A nanobody against a response regulator receiver domain

The surface covered by this nanobody was made of helices and their neighboring loops, a largely hydrophobic patch with polar and charged residues around it. It belonged to a response regulator receiver domain-containing protein from the Rhizobium/Agrobacterium group, and the sequence used may represent just one domain. Every structure and every effect on binding described here came from computation, and none was measured.

Target sequence: MQTRTTVFAVDDDLSVRETLELVIRSAGWRPILFESAQSFLAAAVLTSPCCLLLDVNMPGVNGLDLQGMITTSRSRMPIIFVSGFGDIPMTVRGLKGGALDFLTKPIDTMALLDAVSSAVASSSFSSPRSNCVSHNWMRLAETP

Starting nanobody (VHH, 112 residues): EVQLVESGGGLVQAGGSLRLSCVASGIDDDDYLLAWYRQPPGNERDWVATISDSIAIYADSVKGRFTVSRDNAKNTLYLQMNSLEPEDTATYYCWDWFDPIWGQGTLVTVSS

Predicted starting complex, target first:
């Protein structure tokens, strides 16, 4: 089985998620989208290669909170922030916290494709041998 | 080689409390992402709570009633369950988000 790049996205805005889904699919990647950090943590199945498009400003657990939770010495998931104009200071903090890049809304298709390609390439080059690994939750990572 | 061993389950009356423990060997540092899941009889596994060294988050169904915590000195993850309801009956599992393995779990039965 050939494993395609999985692009996770977390954004509370449905129209943003629909746009991201279309662009990610057009690149031949597998989109898995979540409306909240909580739903991502509950259901995401880490696969390789992968990256995360992460909205900065979300209710409850925001993008910086989620970055802090999943950025560890054991983390191998590249993060690209997706930010609006009002979120630039938070986005800068996320970059200093280790995110690989950011994209501004409205999403530019070419910018997204370039950022994801770079993130995935750098992840597989610099990661430990233990990749994002799928397990018995694969059905939970699928859209219901 | 992460190993997770759950304990502390048992029979409890509705409205009661119970504390589950998960001894997590193979996780030696400060940076962790650990979770509790539960599987009600005959149903799919449900997420309960996740904890890292910076924040803890909870499923809506348990928020305000359950508290997750970790004792780094003992490498032990806890789930304090208060105001238990019959719907909380399940086998409870702890889980490492980055290196996923499942143990045997610990059964919690909440009687009405």
């Amino acid at each position: 089985m050939q494993t395609r790049t999985t692009v996770f996205a977390v954004d509370d805005d449905l129209s943003v998620r629909e746009t991201l889904e279309l662009v990610i699919r057009s690149a031949g990647w597998r989109p898995i989208l979540f409306e909240s950090a909580q739903s991502f943590l509950a259901a995401a199945v880490l696969t390789s290669p992968c990256c995360l498009l992460l909205d900065v400003n979300m209710p409850g657990v925001n993008g910086l909170d989620l970055q802090g939770m999943i950025t560890t010495s054991r983390s191998r998931m590249p993060i690209i922030f997706v930010s609006g104009f009002g979120d630039i200071p938070m986005t800068v903090r996320g970059l200093k916290g280790g995110a690989l890049d950011f994209l501004t809304k409205p999403i530019d298709t070419m910018a997204l494709l370039d950022a994801v390609s770079s993130a995935v390439a750098s992840s597989s080059f610099s990661s430990p041998r233990s990749n994002c690994v799928s397990h018995n939750w694969m059905r939970l990572a699928e859209t219901p | 080689e992460v190993q997770l061993v759950e304990s502390g389950g048992g029979l409890v009356q509705a409205g009661g409390s119970l504390r589950l423990s998960c001894v997590a060997s193979g996780i030696d540092d400060d940076d962790y992402l650990l979770a509790w899941y539960r599987q009600p009889p005959g149903n799919e596994r449900d997420w309960v709570a996740t904890i890292s060294d910076s924040i803890a988050i909870y499923a809506d169904s348990v928020k305000g009633r359950f508290t997750v915590s970790r004792d780094n000195a003992k490498n032990t993850l806890y789930l304090q369950m208060n105001s238990l309801e019959p719907e909380d009956t399940a086998t409870y599992y702890c889980w490492d988000w980055f290196d996923p393995i499942w143990g045997q779990g610990t059964l919690v039965t909440v009687s009405s």

Residues are numbered sequentially along each chain, with no antibody numbering scheme. In the starting model, the binder's CDR1 lay against target M69, I70, T72 and S73. CDR2 reached target Q38, L41, V61, D65 and M69, while CDR3 met F40, L41, L46, I70 and the loop around R74. Framework residues Y37 and W47 both contacted target A42. Each design below carried one new mutation in the binder and was compared with the incumbent, the best design up to that point.

1. P100Q replaced a CDR3 proline that only grazed target V133. The calculation neither favored nor disfavored it, and the starting design remained the incumbent. The glutamine brushed target L46 and W137. Elsewhere, binder D99 gained a salt bridge and the backbone of D31 a hydrogen bond, both to target R74, while binder I57 lost its contact with target L41. These changes may have offset one another, or simply mattered little.

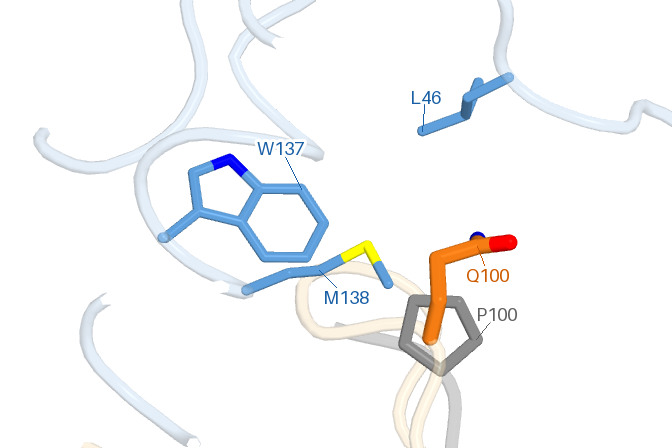
P100Q with the old binder superimposed on the new pose, showing the old side chain in gray, the new one in orange, and target L46, W137 and M138 in blue. The close-ups each come from a single predicted structure, whose polar contacts are dashed; some don't hold up in repeat predictions, and the text doesn't count them.

2. D29E lengthened an acidic CDR1 side chain that had no consistent contact with the target. The calculation rated the two designs about equally, so the aspartate stayed. Glutamate found no lasting partner either, although the pose shifted and binder F98 came to rest against target R74. Keeping the same charge at a position off the interface probably changed little.

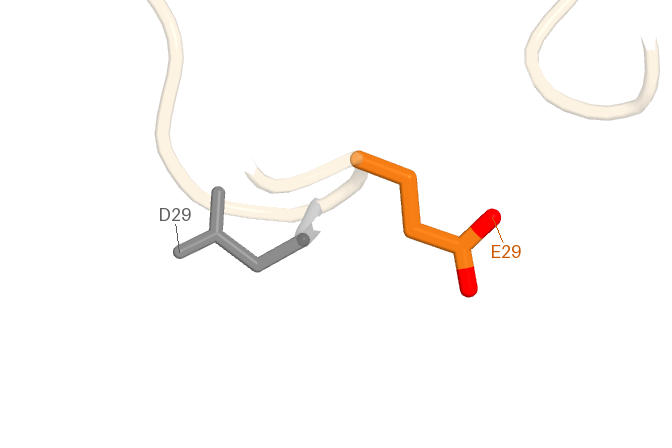
D29E with the old binder overlaid on the new pose and no target residue near enough to draw.

3. I27W put the largest aromatic side chain in place of a CDR1 isoleucine that lightly touched target R74. It was disfavored by the calculation and was dropped. No reliable pose emerged, and so slight an original contact did not explain the loss. One possibility is that isoleucine helped support the CDR1 loop in a space too small for tryptophan.

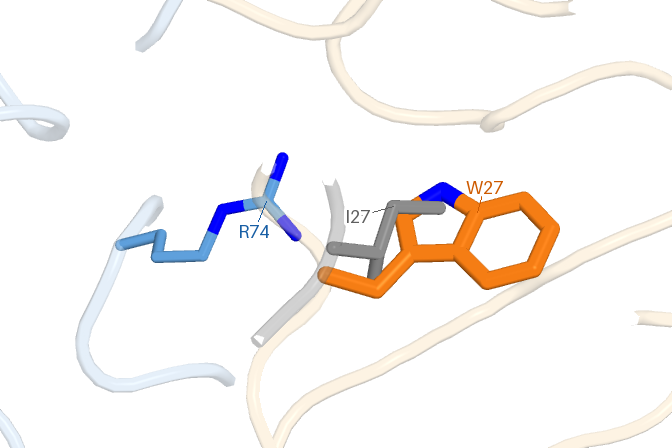
I27W in close-up, with target R74.

4. W97M altered a CDR3 tryptophan that lay against target F40, L41, L46 and I70 and donated a hydrogen bond to the backbone of L41. The calculation disfavored the methionine, leaving the incumbent unchanged. The variant could not be placed on the target with confidence. Methionine is hydrophobic, but it has neither the broad, rigid ring of tryptophan nor its NH donor, so hydrophobicity alone was apparently insufficient here.

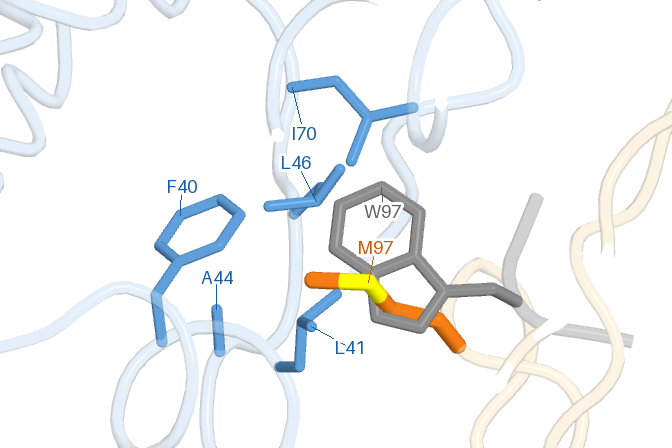
W97M beside target F40, L41, A44, L46 and I70.

5. Y58W enlarged a CDR2 aromatic residue that made no persistent contact with the target. This design was favored by the calculation and became the incumbent. The pose shifted, the backbone of W58 formed a hydrogen bond to target Q38, and binder T50 now packed against target L41. Because the new bond came from the main chain, the ring probably acted indirectly, perhaps by changing how CDR2 sat on the target.

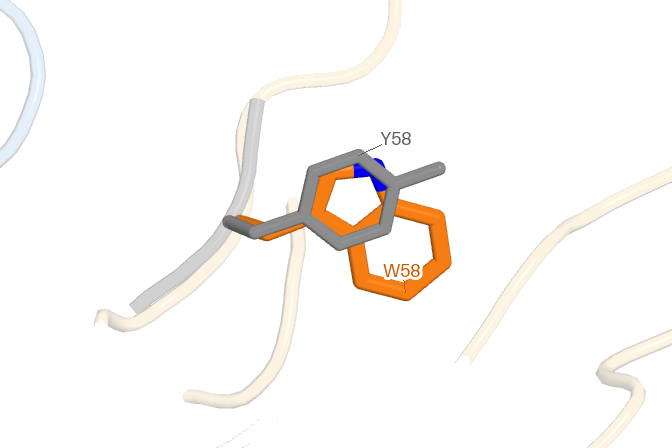
Y58W in close-up, with no target residue close enough to be shown.

6. T50I, made on the Y58W background, replaced a CDR2 threonine that rested on target L41 and M69. The calculation disfavored it, and threonine was retained. Isoleucine kept L41 and reached target A42 but no longer touched M69. Binder I55 picked up target D65, and binder F98 exchanged target L46 for T72. A more hydrophobic residue might seem suited to this patch, but the extra bulk may have nudged its neighbors out of a better fit.

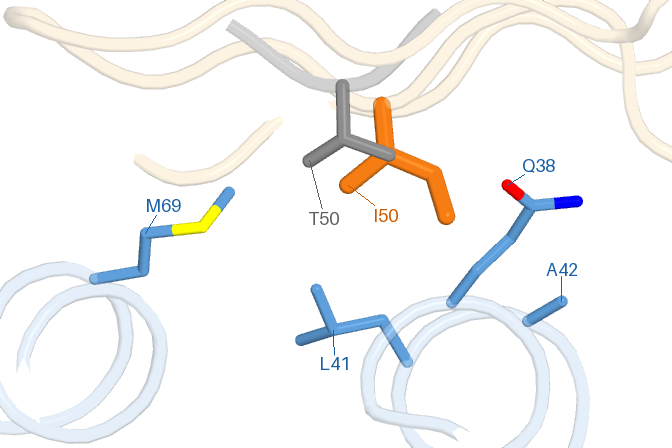
T50I among target Q38, L41, A42 and M69.

7. D30E added a methylene group to a CDR1 aspartate that had no regular partner on the target. The calculation was essentially indifferent, and the Y58W design remained the incumbent. The glutamate also stayed clear of the target. As at position 29, the length of an acidic side chain seemed unimportant when it had nothing to engage.

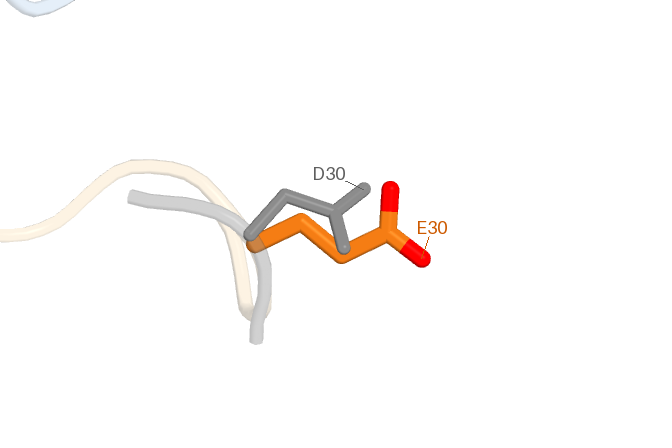
D30E in close-up, with no target residue within drawing range.

8. I57K introduced a positive charge in CDR2, where isoleucine contacted target Q38, V61 and M69. It was strongly disfavored by the calculation and was discarded. The modelling gave no trustworthy pose. Burying a lysine beside valine and methionine would strip water from its charge without supplying a counter-charge, which is a plausible reason for so large a penalty.

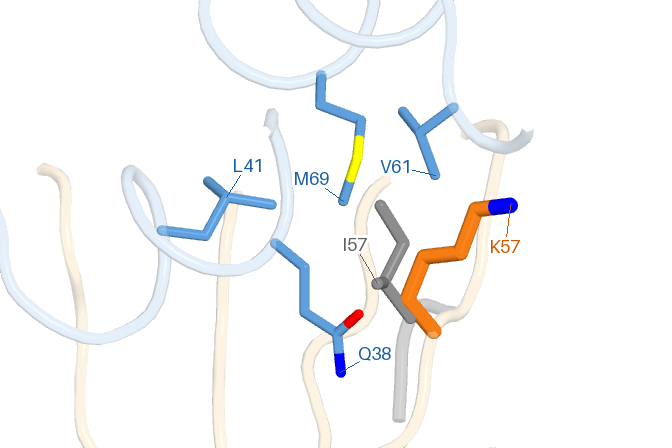
I57K placed on the earlier design's pose, with target Q38, L41, V61 and M69.

9. F98R exchanged a CDR3 phenylalanine, which lay on target L46, I70 and S75, for arginine. The calculation disfavored this heavily, so phenylalanine stayed. No dependable binding arrangement was found. The mutation presumably removed a useful nonpolar ring from between the target's leucine and isoleucine, and it may also have brought a like charge close to target R74.

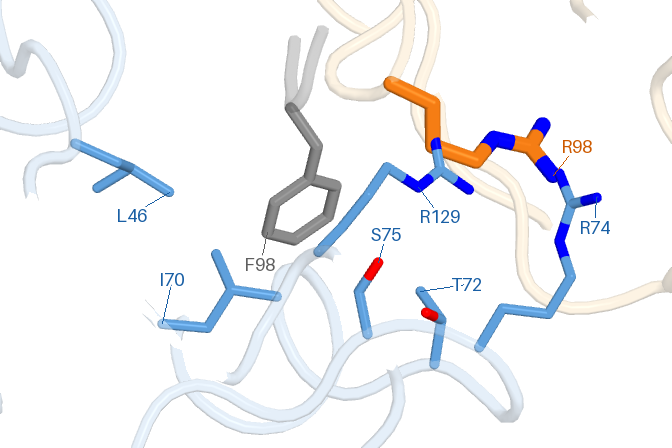
F98R placed on the earlier design's pose, with target L46, I70, T72, R74, S75 and R129.

10. I55M substituted a longer, unbranched side chain for a CDR2 isoleucine that, in the incumbent, touched only target M69. The calculation favored the methionine, and the design carrying both Y58W and I55M took over as incumbent. M55 kept the contact with M69 and also packed against target D65. Its reach and flexibility probably let it lie more fully along this helix.

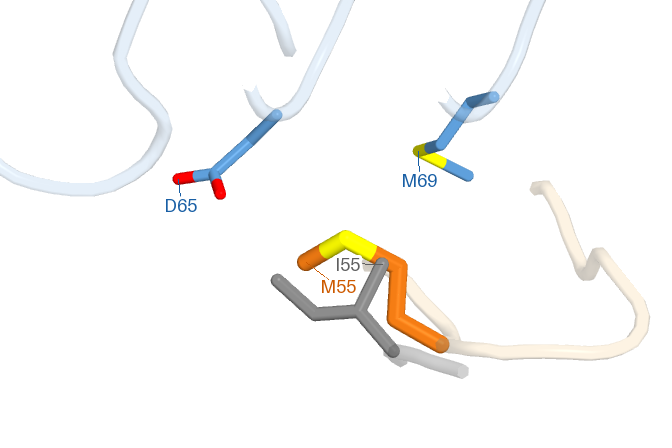
I55M next to target D65 and M69.

11. L33I swapped one isomer for another in CDR1, where leucine sat against target M69 and I70. This design was strongly disfavored by the calculation and was not kept. It yielded no convincing pose. Isoleucine matches leucine in size and is similarly hydrophobic, but it branches closer to the backbone. The result suggested that exact shape mattered, either for fitting the target or for maintaining the binder's local structure.

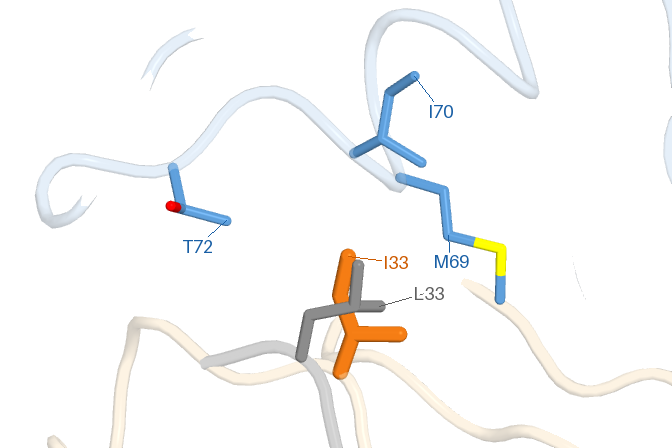
L33I alongside target M69, I70 and T72.

12. L33N replaced the same leucine, still in contact with target M69 and I70, with a polar amide. The calculation again disfavored the change by a wide margin, and L33 remained. The position of the binder could not be predicted with confidence. Asparagine branches at the same point as leucine but offers polar atoms to a greasy surface. Together, the two substitutions implied that this site needed both the shape and the nonpolar character of leucine.

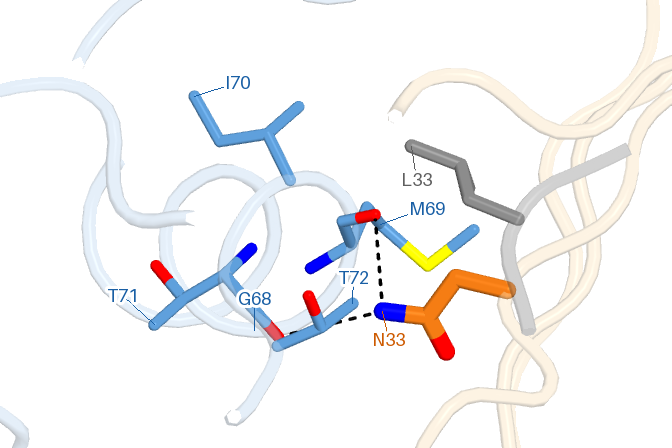
L33N with target G68, M69, I70, T71 and T72.

13. W97K returned to the CDR3 tryptophan, which in this incumbent contacted target F40, L41, L46, I70 and W137 and hydrogen-bonded to the L41 backbone. Lysine was strongly disfavored by the calculation, and the incumbent stood. In a shifted pose, K97 formed hydrogen bonds to the backbone of target L41 and A44, and binder T50 gained one to the L41 backbone, but the ring's hydrophobic packing was gone. Methionine had offered nonpolar character and lysine a donor, yet neither matched tryptophan, which suggested that the large aromatic surface was central.

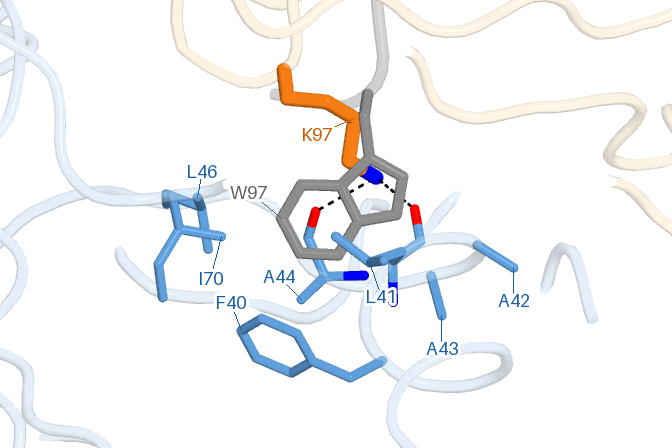
W97K amid target F40, L41, A42, A43, A44, L46 and I70.

14. M55S shortened the CDR2 methionine that lay across target D65 and M69. The calculation disfavored serine, so methionine was kept. S55 lost D65 and made only glancing contact with M69. With methionine ahead of isoleucine and also ahead of serine, this position appeared to reward a nonpolar side chain long enough to cover the target helix.

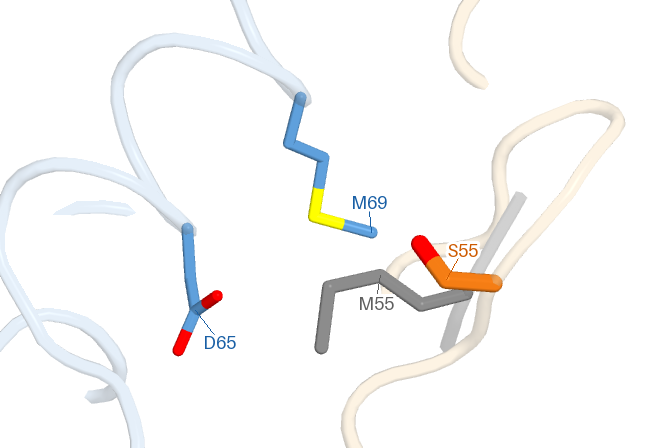
M55S near target D65 and M69.

15. I57V removed a single carbon from the CDR2 isoleucine, which by now touched target Q38, L41, V61 and M69. Valine was favored by the calculation, and this design became the incumbent. V57 retained the same partners, while over in CDR1, binder D29 gained a hydrogen bond to target S73. The unchanged local contacts did not explain the gain, though a smaller side chain may have let the binder settle more comfortably. That reading also agreed with the poor result for the long, charged lysine.

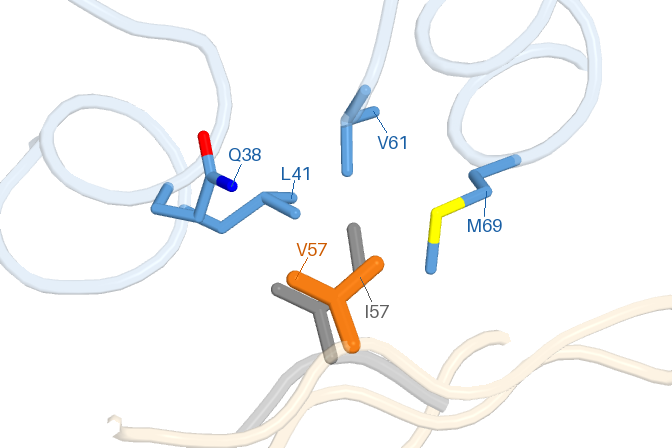
I57V surrounded by target Q38, L41, V61 and M69.

The best design overall combined Y58W, I55M and I57V, all in CDR2. The calculation favored it strongly over the starting nanobody, although its predicted interface was only moderately confident.

Final sequence: EVQLVESGGGLVQAGGSLRLSCVASGIDDDDYLLAWYRQPPGNERDWVATISDSMAVWADSVKGRFTVSRDNAKNTLYLQMNSLEPEDTATYYCWDWFDPIWGQGTLVTVSS

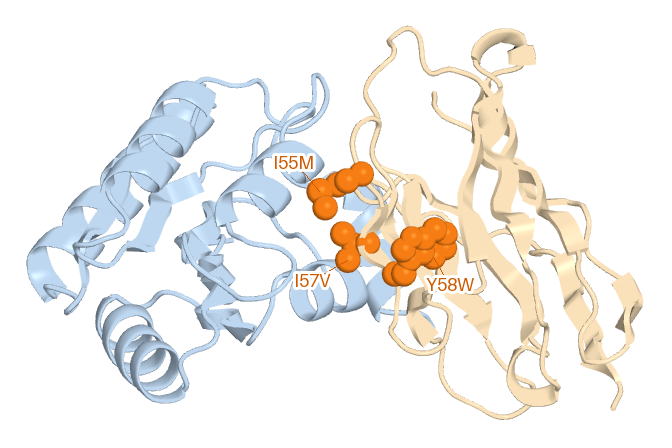
The whole final complex, with the target in pale blue, the binder in pale orange, and the side chains that differ from the start as orange spheres.

The predictions favored a binder that covered the target's hydrophobic patch with closely fitting, uncharged side chains. Tryptophan at binder position 97 served F40, L41, L46 and I70 and bonded to the L41 backbone, phenylalanine at 98 covered L46 and I70, and leucine at 33 fitted M69 and I70. In CDR2, the preferences were a compact threonine at 50, a long methionine at 55 and a small valine at 57, all touching target M69, plus tryptophan at 58, whose benefit was probably indirect. Polar contacts completed the modelled interface: binder D29 and D31 with target S73, D96 with R74, and Y37 with the A42 backbone. Of these binder residues only D29 was varied, and that was before its hydrogen bond appeared.

The substitutions tried at 29, 30 and 100 made little predicted difference. The changes to avoid, according to the calculation, were positive charge at 57, 97 or 98, loss of the ring at 97, altered branching or added polarity at 33, a short polar residue at 55, and extra bulk at 27 or 50.